# A nanobody against a Bifidobacterium phage tail protein

The starting design is a 116-residue nanobody that sits against a phage tail protein from Bifidobacterium, using all three CDR loops and part of its framework.

Target sequence: MSDVVSAVVYPGKLNLTAQQFEQIFGWQFSANTRVEATSPIVEWEDKKPTDKKKLFDGKPAYEARGLEAAALDPTTGEHELQVKGVKVRVRQPVSIPRWTAFVPEGNVTVTFSAFNGTLNCSVLVDNLVPVQRPQAK

Starting nanobody: EVKLVESGGGLVQPGGSLRLSCAASGSISGLLIIGWYRQTPGKQRDLVADIIGQFRISYGDSVKGRFTISRDNTKNTVYLQMNSLKPEDTAVYYCYGVSYSRKTYWGQGTQVTVSS

This is the structural model for those sequences.
């Protein structure tokens, strides 16, 4: 059936551990500017934000605006692809320094939705942790 | 707590090969980073190779093309295949890991000596 859907379609939701997220997607998140996620996501009415917090499984979340997802080709191990259309949300306020790669810690909820024929993805994480090697002494 | 134990070190001639193993006493999949550093006396430890997550592999410049890192999650083991060994590869090789909670673990090291 062609053109089956002309409205927003709400596909499923994946509840993953950070390990499962790494095995399935393997995305890292980074930005070229500092990212401040300090205001909770709110409900919108008539195209305007309200004072009412939007709840994700009964709890608020914060949008880490400016973080971009990147995936590596697992056969080459090279960083070749920006993953576009990914929104990153965190369970607690965070301040993320620029140019450092981050990965999820704890629970990860991945939600896919279709809007105007475009697939969108949101990744809600308990926490983000930096990918840092120890300094040799 | 994770404990890391290296094995496979030894004496080898230039041009030879050696395979190091690192066994973990906990789930290796609970580590964000797993890999190898090496150290010669009086010097800082240098990155040899590591794996970040499941797929992101890095090598030190001096070992690219000669060394291959791999992991086996079912055996809780990471391997370092070292080919075309040179005298300058002589060092103590340390397995290391970094957990998702940012705790760093080091093995006790295994000596690799490349000499005729």
């Amino acid at each position: 059936m062609s053109d089956v859907v002309s409205a927003v379609v709400y596909p499923g939701k994946l509840n993953l551990t950070a390990q499962q997220f790494e095995q399935i997607f393997g995305w890292q998140f980074s930005a070229n500017t500092r990212v401040e996620a300090t205001s909770p996501i709110v409900e919108w009415e008539d195209k305007k934000p309200t004072d009412k917090k939007k709840l994700f499984d009964g709890k608020p979340a914060y949008e880490a605006r400016g973080l971009e997802a990147a995936a590596l080709d697992p056969t080459t191990g090279e960083h070749e692809l920006q993953v576009k259309g990914v929104k990153v949300r965190v369970r607690q306020p965070v301040s993320i320094p620029r140019w450092t790669a981050f990965v999820p810690e704890g629970n990860v909820t991945v939600t896919f939705s279709a809007f105007n024929g475009t697939l969108n993805c949101s990744v809600l994480v308990d926490n983000l942790v930096p990918v840092q090697r120890p300094q040799a002494k | 707590e994770v404990k890391l134990v290296e094995s496979g070190g030894g004496l080898v001639q230039p041009g030879g090969s050696l395979r190091l193993s690192c066994a973990a006493s906990g789930s290796i999949s609970g580590l964000l980073i797993i890999g190898w550093y090496r150290q010669t006396p009086g010097k800082q430890r240098d990155l040899v190779a590591d794996i970040i997550g499941q797929f992101r592999i890095s090598y030190g410049d001096s070992v690219k093309g000669r060394f291959t890192i791999s992991r086996d999650n079912t055996k809780n083991t990471v391997y370092l295949q070292m080919n075309s060994l040179k005298p300058e590869d002589t060092a103590v090789y340390y397995c290391y890991g970094v957990s998702y909670s940012r705790k760093t673990y080091w093995g006790q090291g295994t000596q690799v000596t490349v000499s005729s």

Numbering runs sequentially along each chain, not by an antibody scheme. Binder D50 forms a salt bridge with target R133, which also hydrogen-bonds to binder S58. Binder Y96, T104 and W106 gather around target P134, while binder R56 hydrogen-bonds to the backbone of target G26 and A70.

All structures and binding effects here are computed, not measured in a laboratory. Each mutant is compared with the parent sequence, the best binder up to that point.

## CDR2 near target L72

What happens to binding if we go with F55→N?

Result: Predicted binding improves greatly, and the substitution is kept. Phenylalanine only grazes target E22 and Q23, whereas asparagine rests against target L72. A smaller, polar residue may suit a site where the ring finds little to cover.

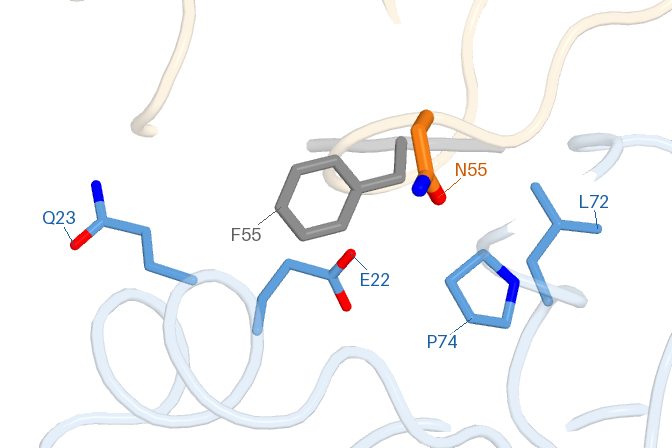
F55→N near target E22, Q23 and L72, with the old side chain gray, the new one orange and target residues blue. Dashes in these pictures mark polar contacts in a single prediction; the description keeps to bonds found in a majority of the models.

Does N55→G make the association less stable?

Result: Yes, the modelled association is less stable, so N55 stays. Glycine scarcely reaches target L72, and binder Q44 and Y100 lose contacts, although binder Q54 gains hydrogen bonds. Smallness alone is apparently insufficient.

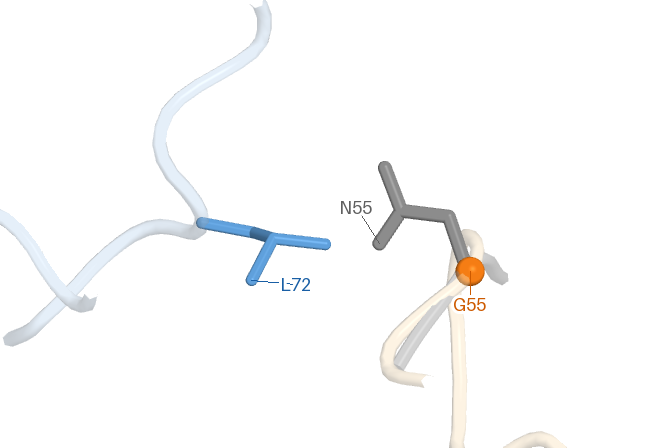
N55→G beside target L72.

## CDR3 along the target's C-terminal stretch

What happens when the binder carries Y96→P/R102→Q?

Result: Binding is predicted to improve, and this becomes the parent sequence. Proline keeps tyrosine's contact with target P134. Where arginine lies against target V129, glutamine meets target P130 and hydrogen-bonds to its backbone. That bond may help, but this mutant cannot separate the substitutions.

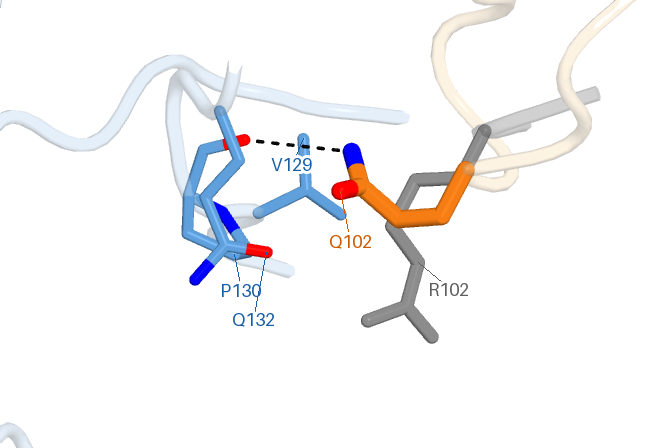
R102→Q with target V129, P130 and Q132.

## Polar contacts from CDR2 and CDR1

Would you estimate that R56→Y/S58→A improves, impairs or maintains binding?

Result: It severely impairs predicted binding and is dropped. Arginine's backbone hydrogen bonds and salt bridge to target E80 disappear, as does serine's bond to target R133. The nanobody sits differently, with tyrosine against target L14 and I24, suggesting that the lost bonds help position it.

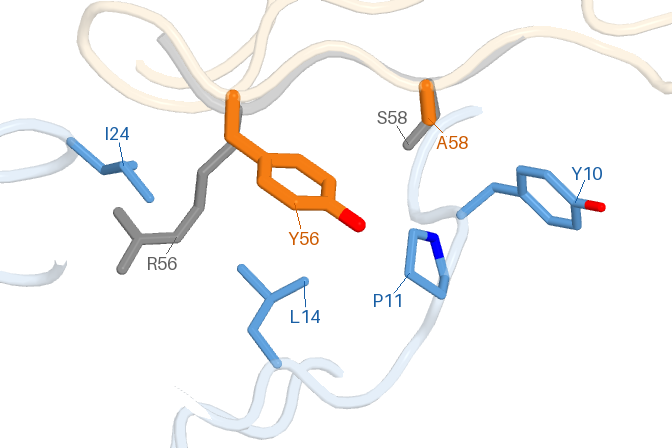
R56→Y/S58→A near target P11, L14 and I24, with the old binder laid onto the new pose.

Can you tell whether S29→L/G30→N improves or worsens binding?

Result: It improves computed binding, and both substitutions carry forward. The old residues only brush target Q19. Asparagine now hydrogen-bonds to it, while leucine skims target Q19 and Q23. Binder Q54 and Y100 also gain contacts on this helix, so the benefit may be shared.

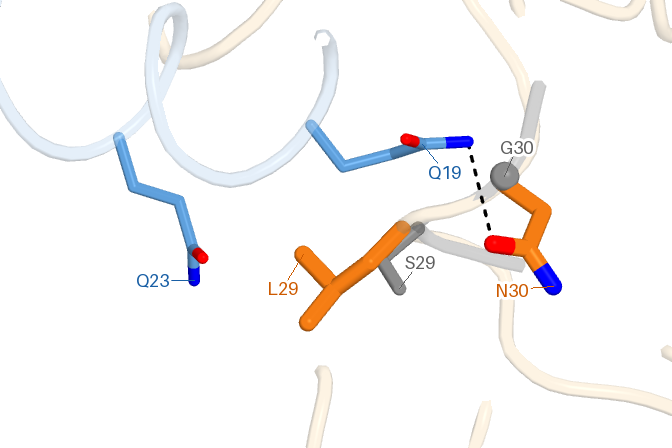
S29→L/G30→N beside target Q19 and Q23.

## Around target P130 and P134

Is the P96→Y mutant going to bind worse?

Result: No, it is predicted to bind about equally, and the parent sequence stands. Either ring lies against target P134. Binder T104 gains contact there, while binder N30 loses its hydrogen bond.

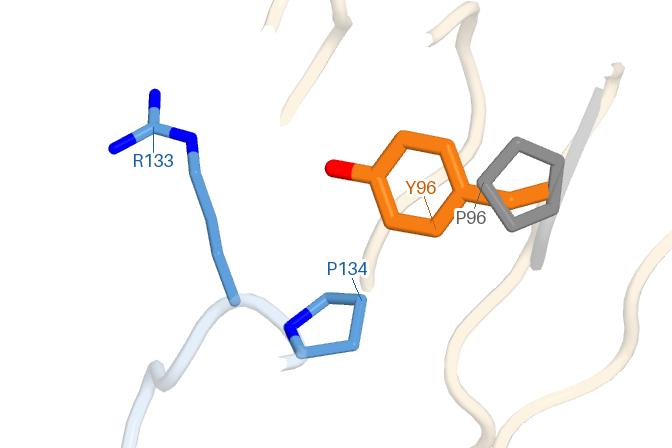
P96→Y beside target R133 and P134.

What happens to binding with I33→L/Q102→R?

Result: Predicted binding gets much weaker, and neither is kept. Leucine presses on target R133 and P134, where isoleucine makes only glancing contact with that stretch. Arginine retains target V129 but loses glutamine's packing and hydrogen bond at target P130. Either substitution could contribute.

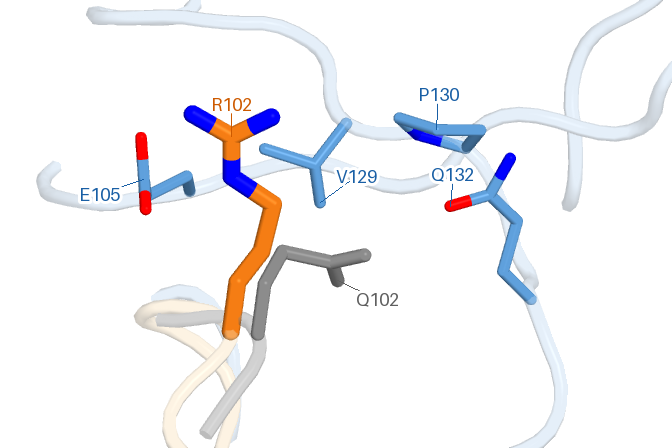
Q102→R with target E105, V129, P130 and Q132.

Does T104→V make the association less stable?

Result: No, computed stability is about the same, and T104 stays. Replacing threonine's hydroxyl with a methyl turns a slight touch on target P134 into nonpolar packing, without evident benefit.

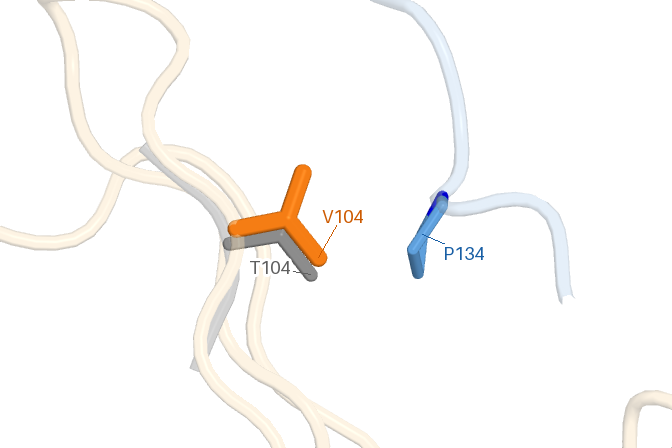
T104→V beside target P134.

## The target helix and neighbouring strands

What happens when the binder carries Q54→K/P96→Y/Y100→F?

Result: Binding is expected to improve, and all three join the parent sequence. Lysine keeps the backbone hydrogen bond to target E22 and adds a bond to target Q23's backbone; its charge may suit the helix's C-terminal end. Phenylalanine retains target A18 and Q19 but trades V103 for E22, and binder position 96 still meets target P134. Since P96→Y alone looks neutral, the gain probably involves the other substitutions.

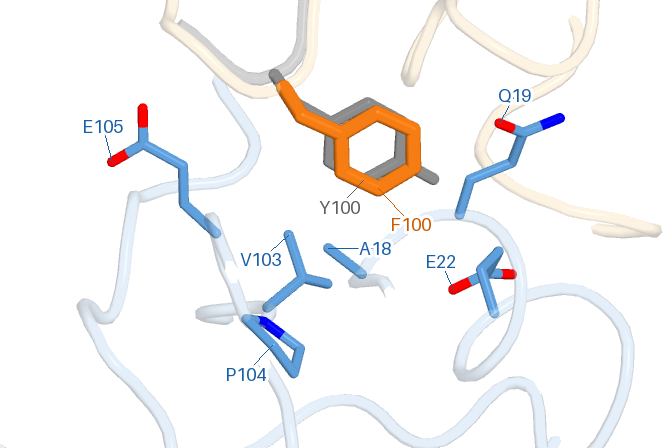
Y100→F with target A18, Q19, E22 and V103.

Would you expect N30→R/N55→F/R56→L to improve, impair or maintain binding?

Result: It greatly impairs predicted binding and is discarded. No reliable placement emerges, so the new contacts are unknown. Leucine cannot reproduce arginine's bonds to target G26, A70 and E80, and phenylalanine reverses an earlier gain. The effect of replacing binder N30, now barely reaching target Q19, is unclear.

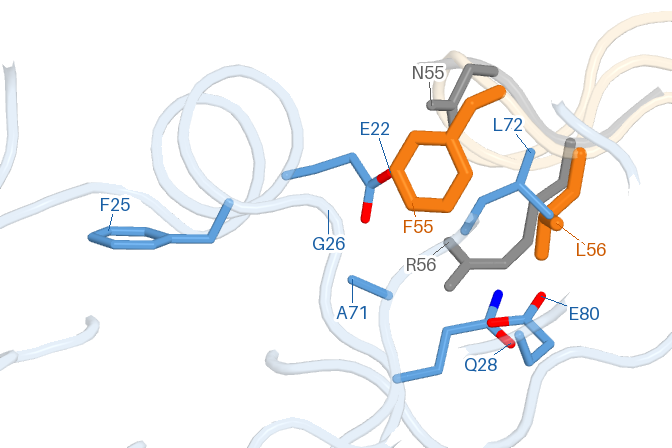
R56→L and N55→F laid onto the earlier design's pose, near target G26, Q28, L72 and E80.

Does Q102→G improve or worsen binding?

Result: It worsens modelled binding, so Q102 stays. Glutamine lies against target V129 and P130 and bonds to the latter's backbone. Glycine holds no steady contact, which probably explains the decline.

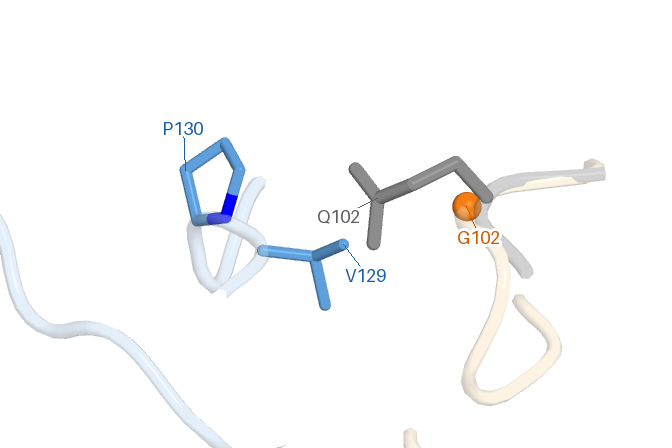
Q102→G beside target V129 and P130.

## CDR2 around target E22 and G26

Is the K54→I/R56→M mutant going to bind worse?

Result: Yes, far worse in the prediction, and it is dropped. The binder has no dependable modelled position. Both new side chains are nonpolar, so they presumably forfeit lysine's bond to target Q23 and arginine's hydrogen bonds and salt bridge.

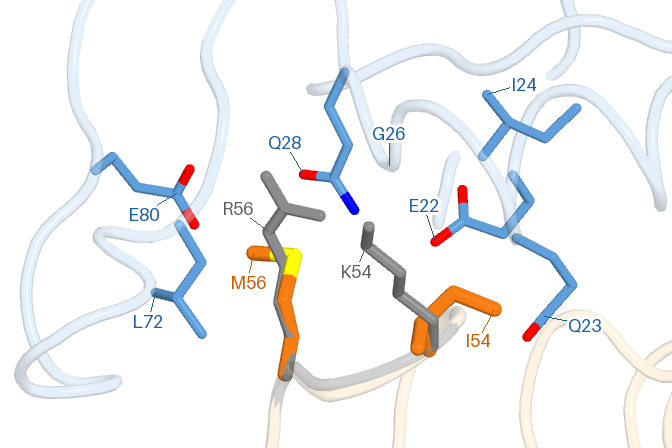
K54→I/R56→M laid onto the earlier design's pose, near target E22, Q23, G26 and E80.

What happens to binding if we go with G53→R?

Result: Predicted binding gets much weaker, so glycine stays. Glycine hardly touches target E22, whereas arginine forms a salt bridge with it and hydrogen-bonds to target G26, W27 and Q28. However, binder L29 and I52 lose their packing, and binder K54 its backbone bond. The bulky side chain may make room by displacing its neighbours.

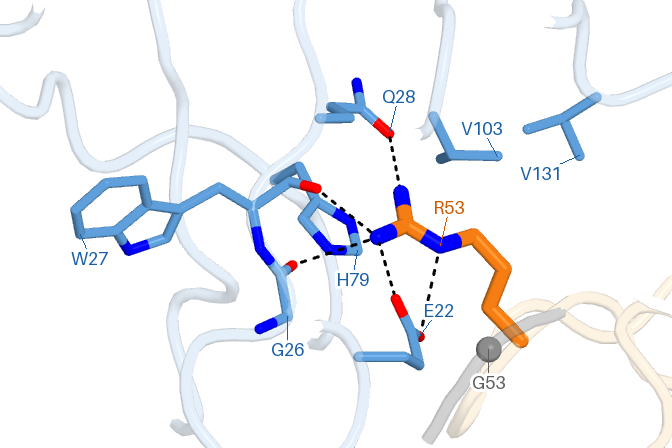
G53→R among target E22, G26, W27 and Q28.

Does L29→M/R56→N/S58→D make the association less stable?

Result: Yes, the computed association is far less stable, and the parent sequence stands. The new contacts cannot be assigned with confidence, including whether methionine keeps leucine's contact with target Q23. Asparagine is uncharged and probably too short to replace arginine, while aspartate alters a hydrogen-bonding partner of target R133.

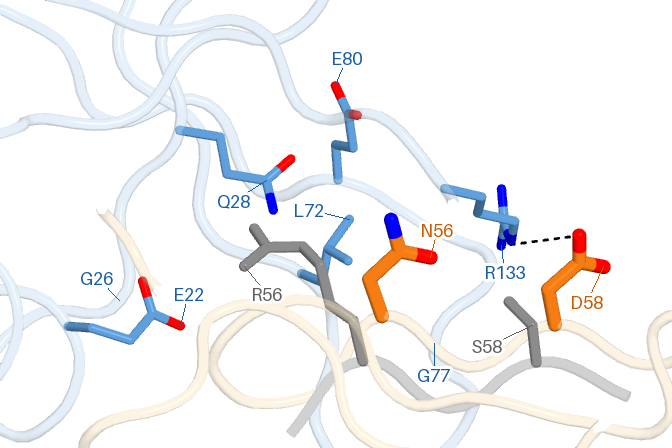
R56→N and S58→D with target G26, E80 and R133.

## Target V103 and V129 to V131

What happens when the binder carries L32→H/I52→V?

Result: Binding is predicted to deteriorate, and neither is kept. The two positions still meet target V103 and V131 respectively, though binder L29 loses target Q23. These contacts explain little; a more polar histidine or shorter valine may cover the nonpolar patch less well.

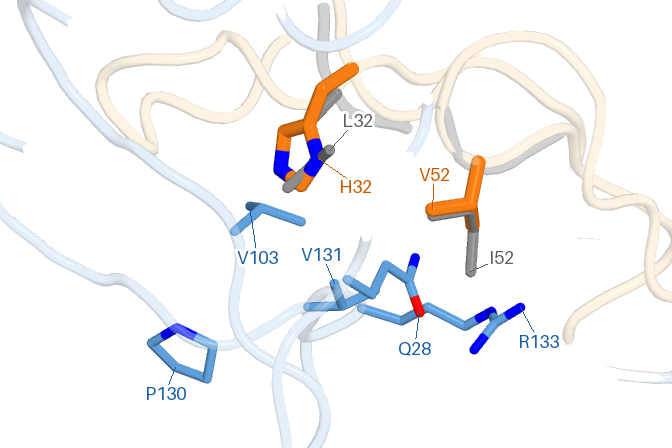
L32→H/I52→V beside target V103 and V131.

Would you estimate that Q102→R alone improves, impairs or maintains binding?

Result: It impairs predicted binding, so glutamine stays. Arginine keeps target V129 but loses the packing and backbone bond at target P130, supporting their importance. The larger decline with I33→L/Q102→R hints that leucine adds a cost, although the parent sequences differ.

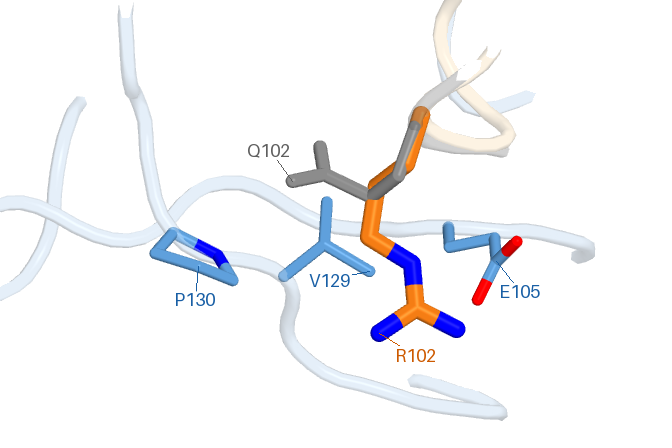
Q102→R with target E105, V129 and P130.

## What the interface favors

The best design carries S29→L/G30→N/Q54→K/F55→N/Y100→F/R102→Q. It is predicted to bind far better than the start, with a confidently modelled interface.

Final nanobody: EVKLVESGGGLVQPGGSLRLSCAASGSILNLLIIGWYRQTPGKQRDLVADIIGKNRISYGDSVKGRFTISRDNTKNTVYLQMNSLKPEDTAVYYCYGVSFSQKTYWGQGTQVTVSS

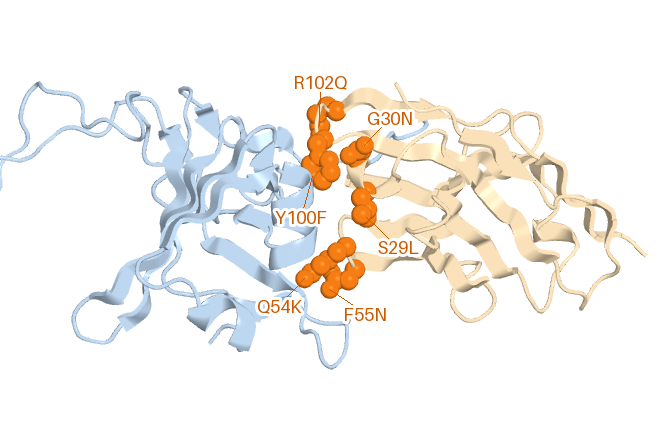
The final complex, with the target pale blue, the binder pale orange and side chains that differ from the start as orange spheres.

The predictions favor polar binder side chains that reach the target's backbone: glutamine at 102, arginine at 56 and, less certainly, lysine at 54. Every mutant lacking R56 fares far worse, though none changes it alone. Asparagine is preferred to phenylalanine or glycine at 55.

The favored binder also holds target R133 with D50 and S58, covers the target's valines with aliphatic L32 and I52, and meets the helix with nonpolar L29 and F100. Beside target P134, binder position 96 accepts proline or tyrosine, and 104 threonine or valine.

The predictions discourage giving up the bond to target P130, stripping CDR2 of its polar contacts, or crowding binder position 53 with arginine, even though it makes new contacts.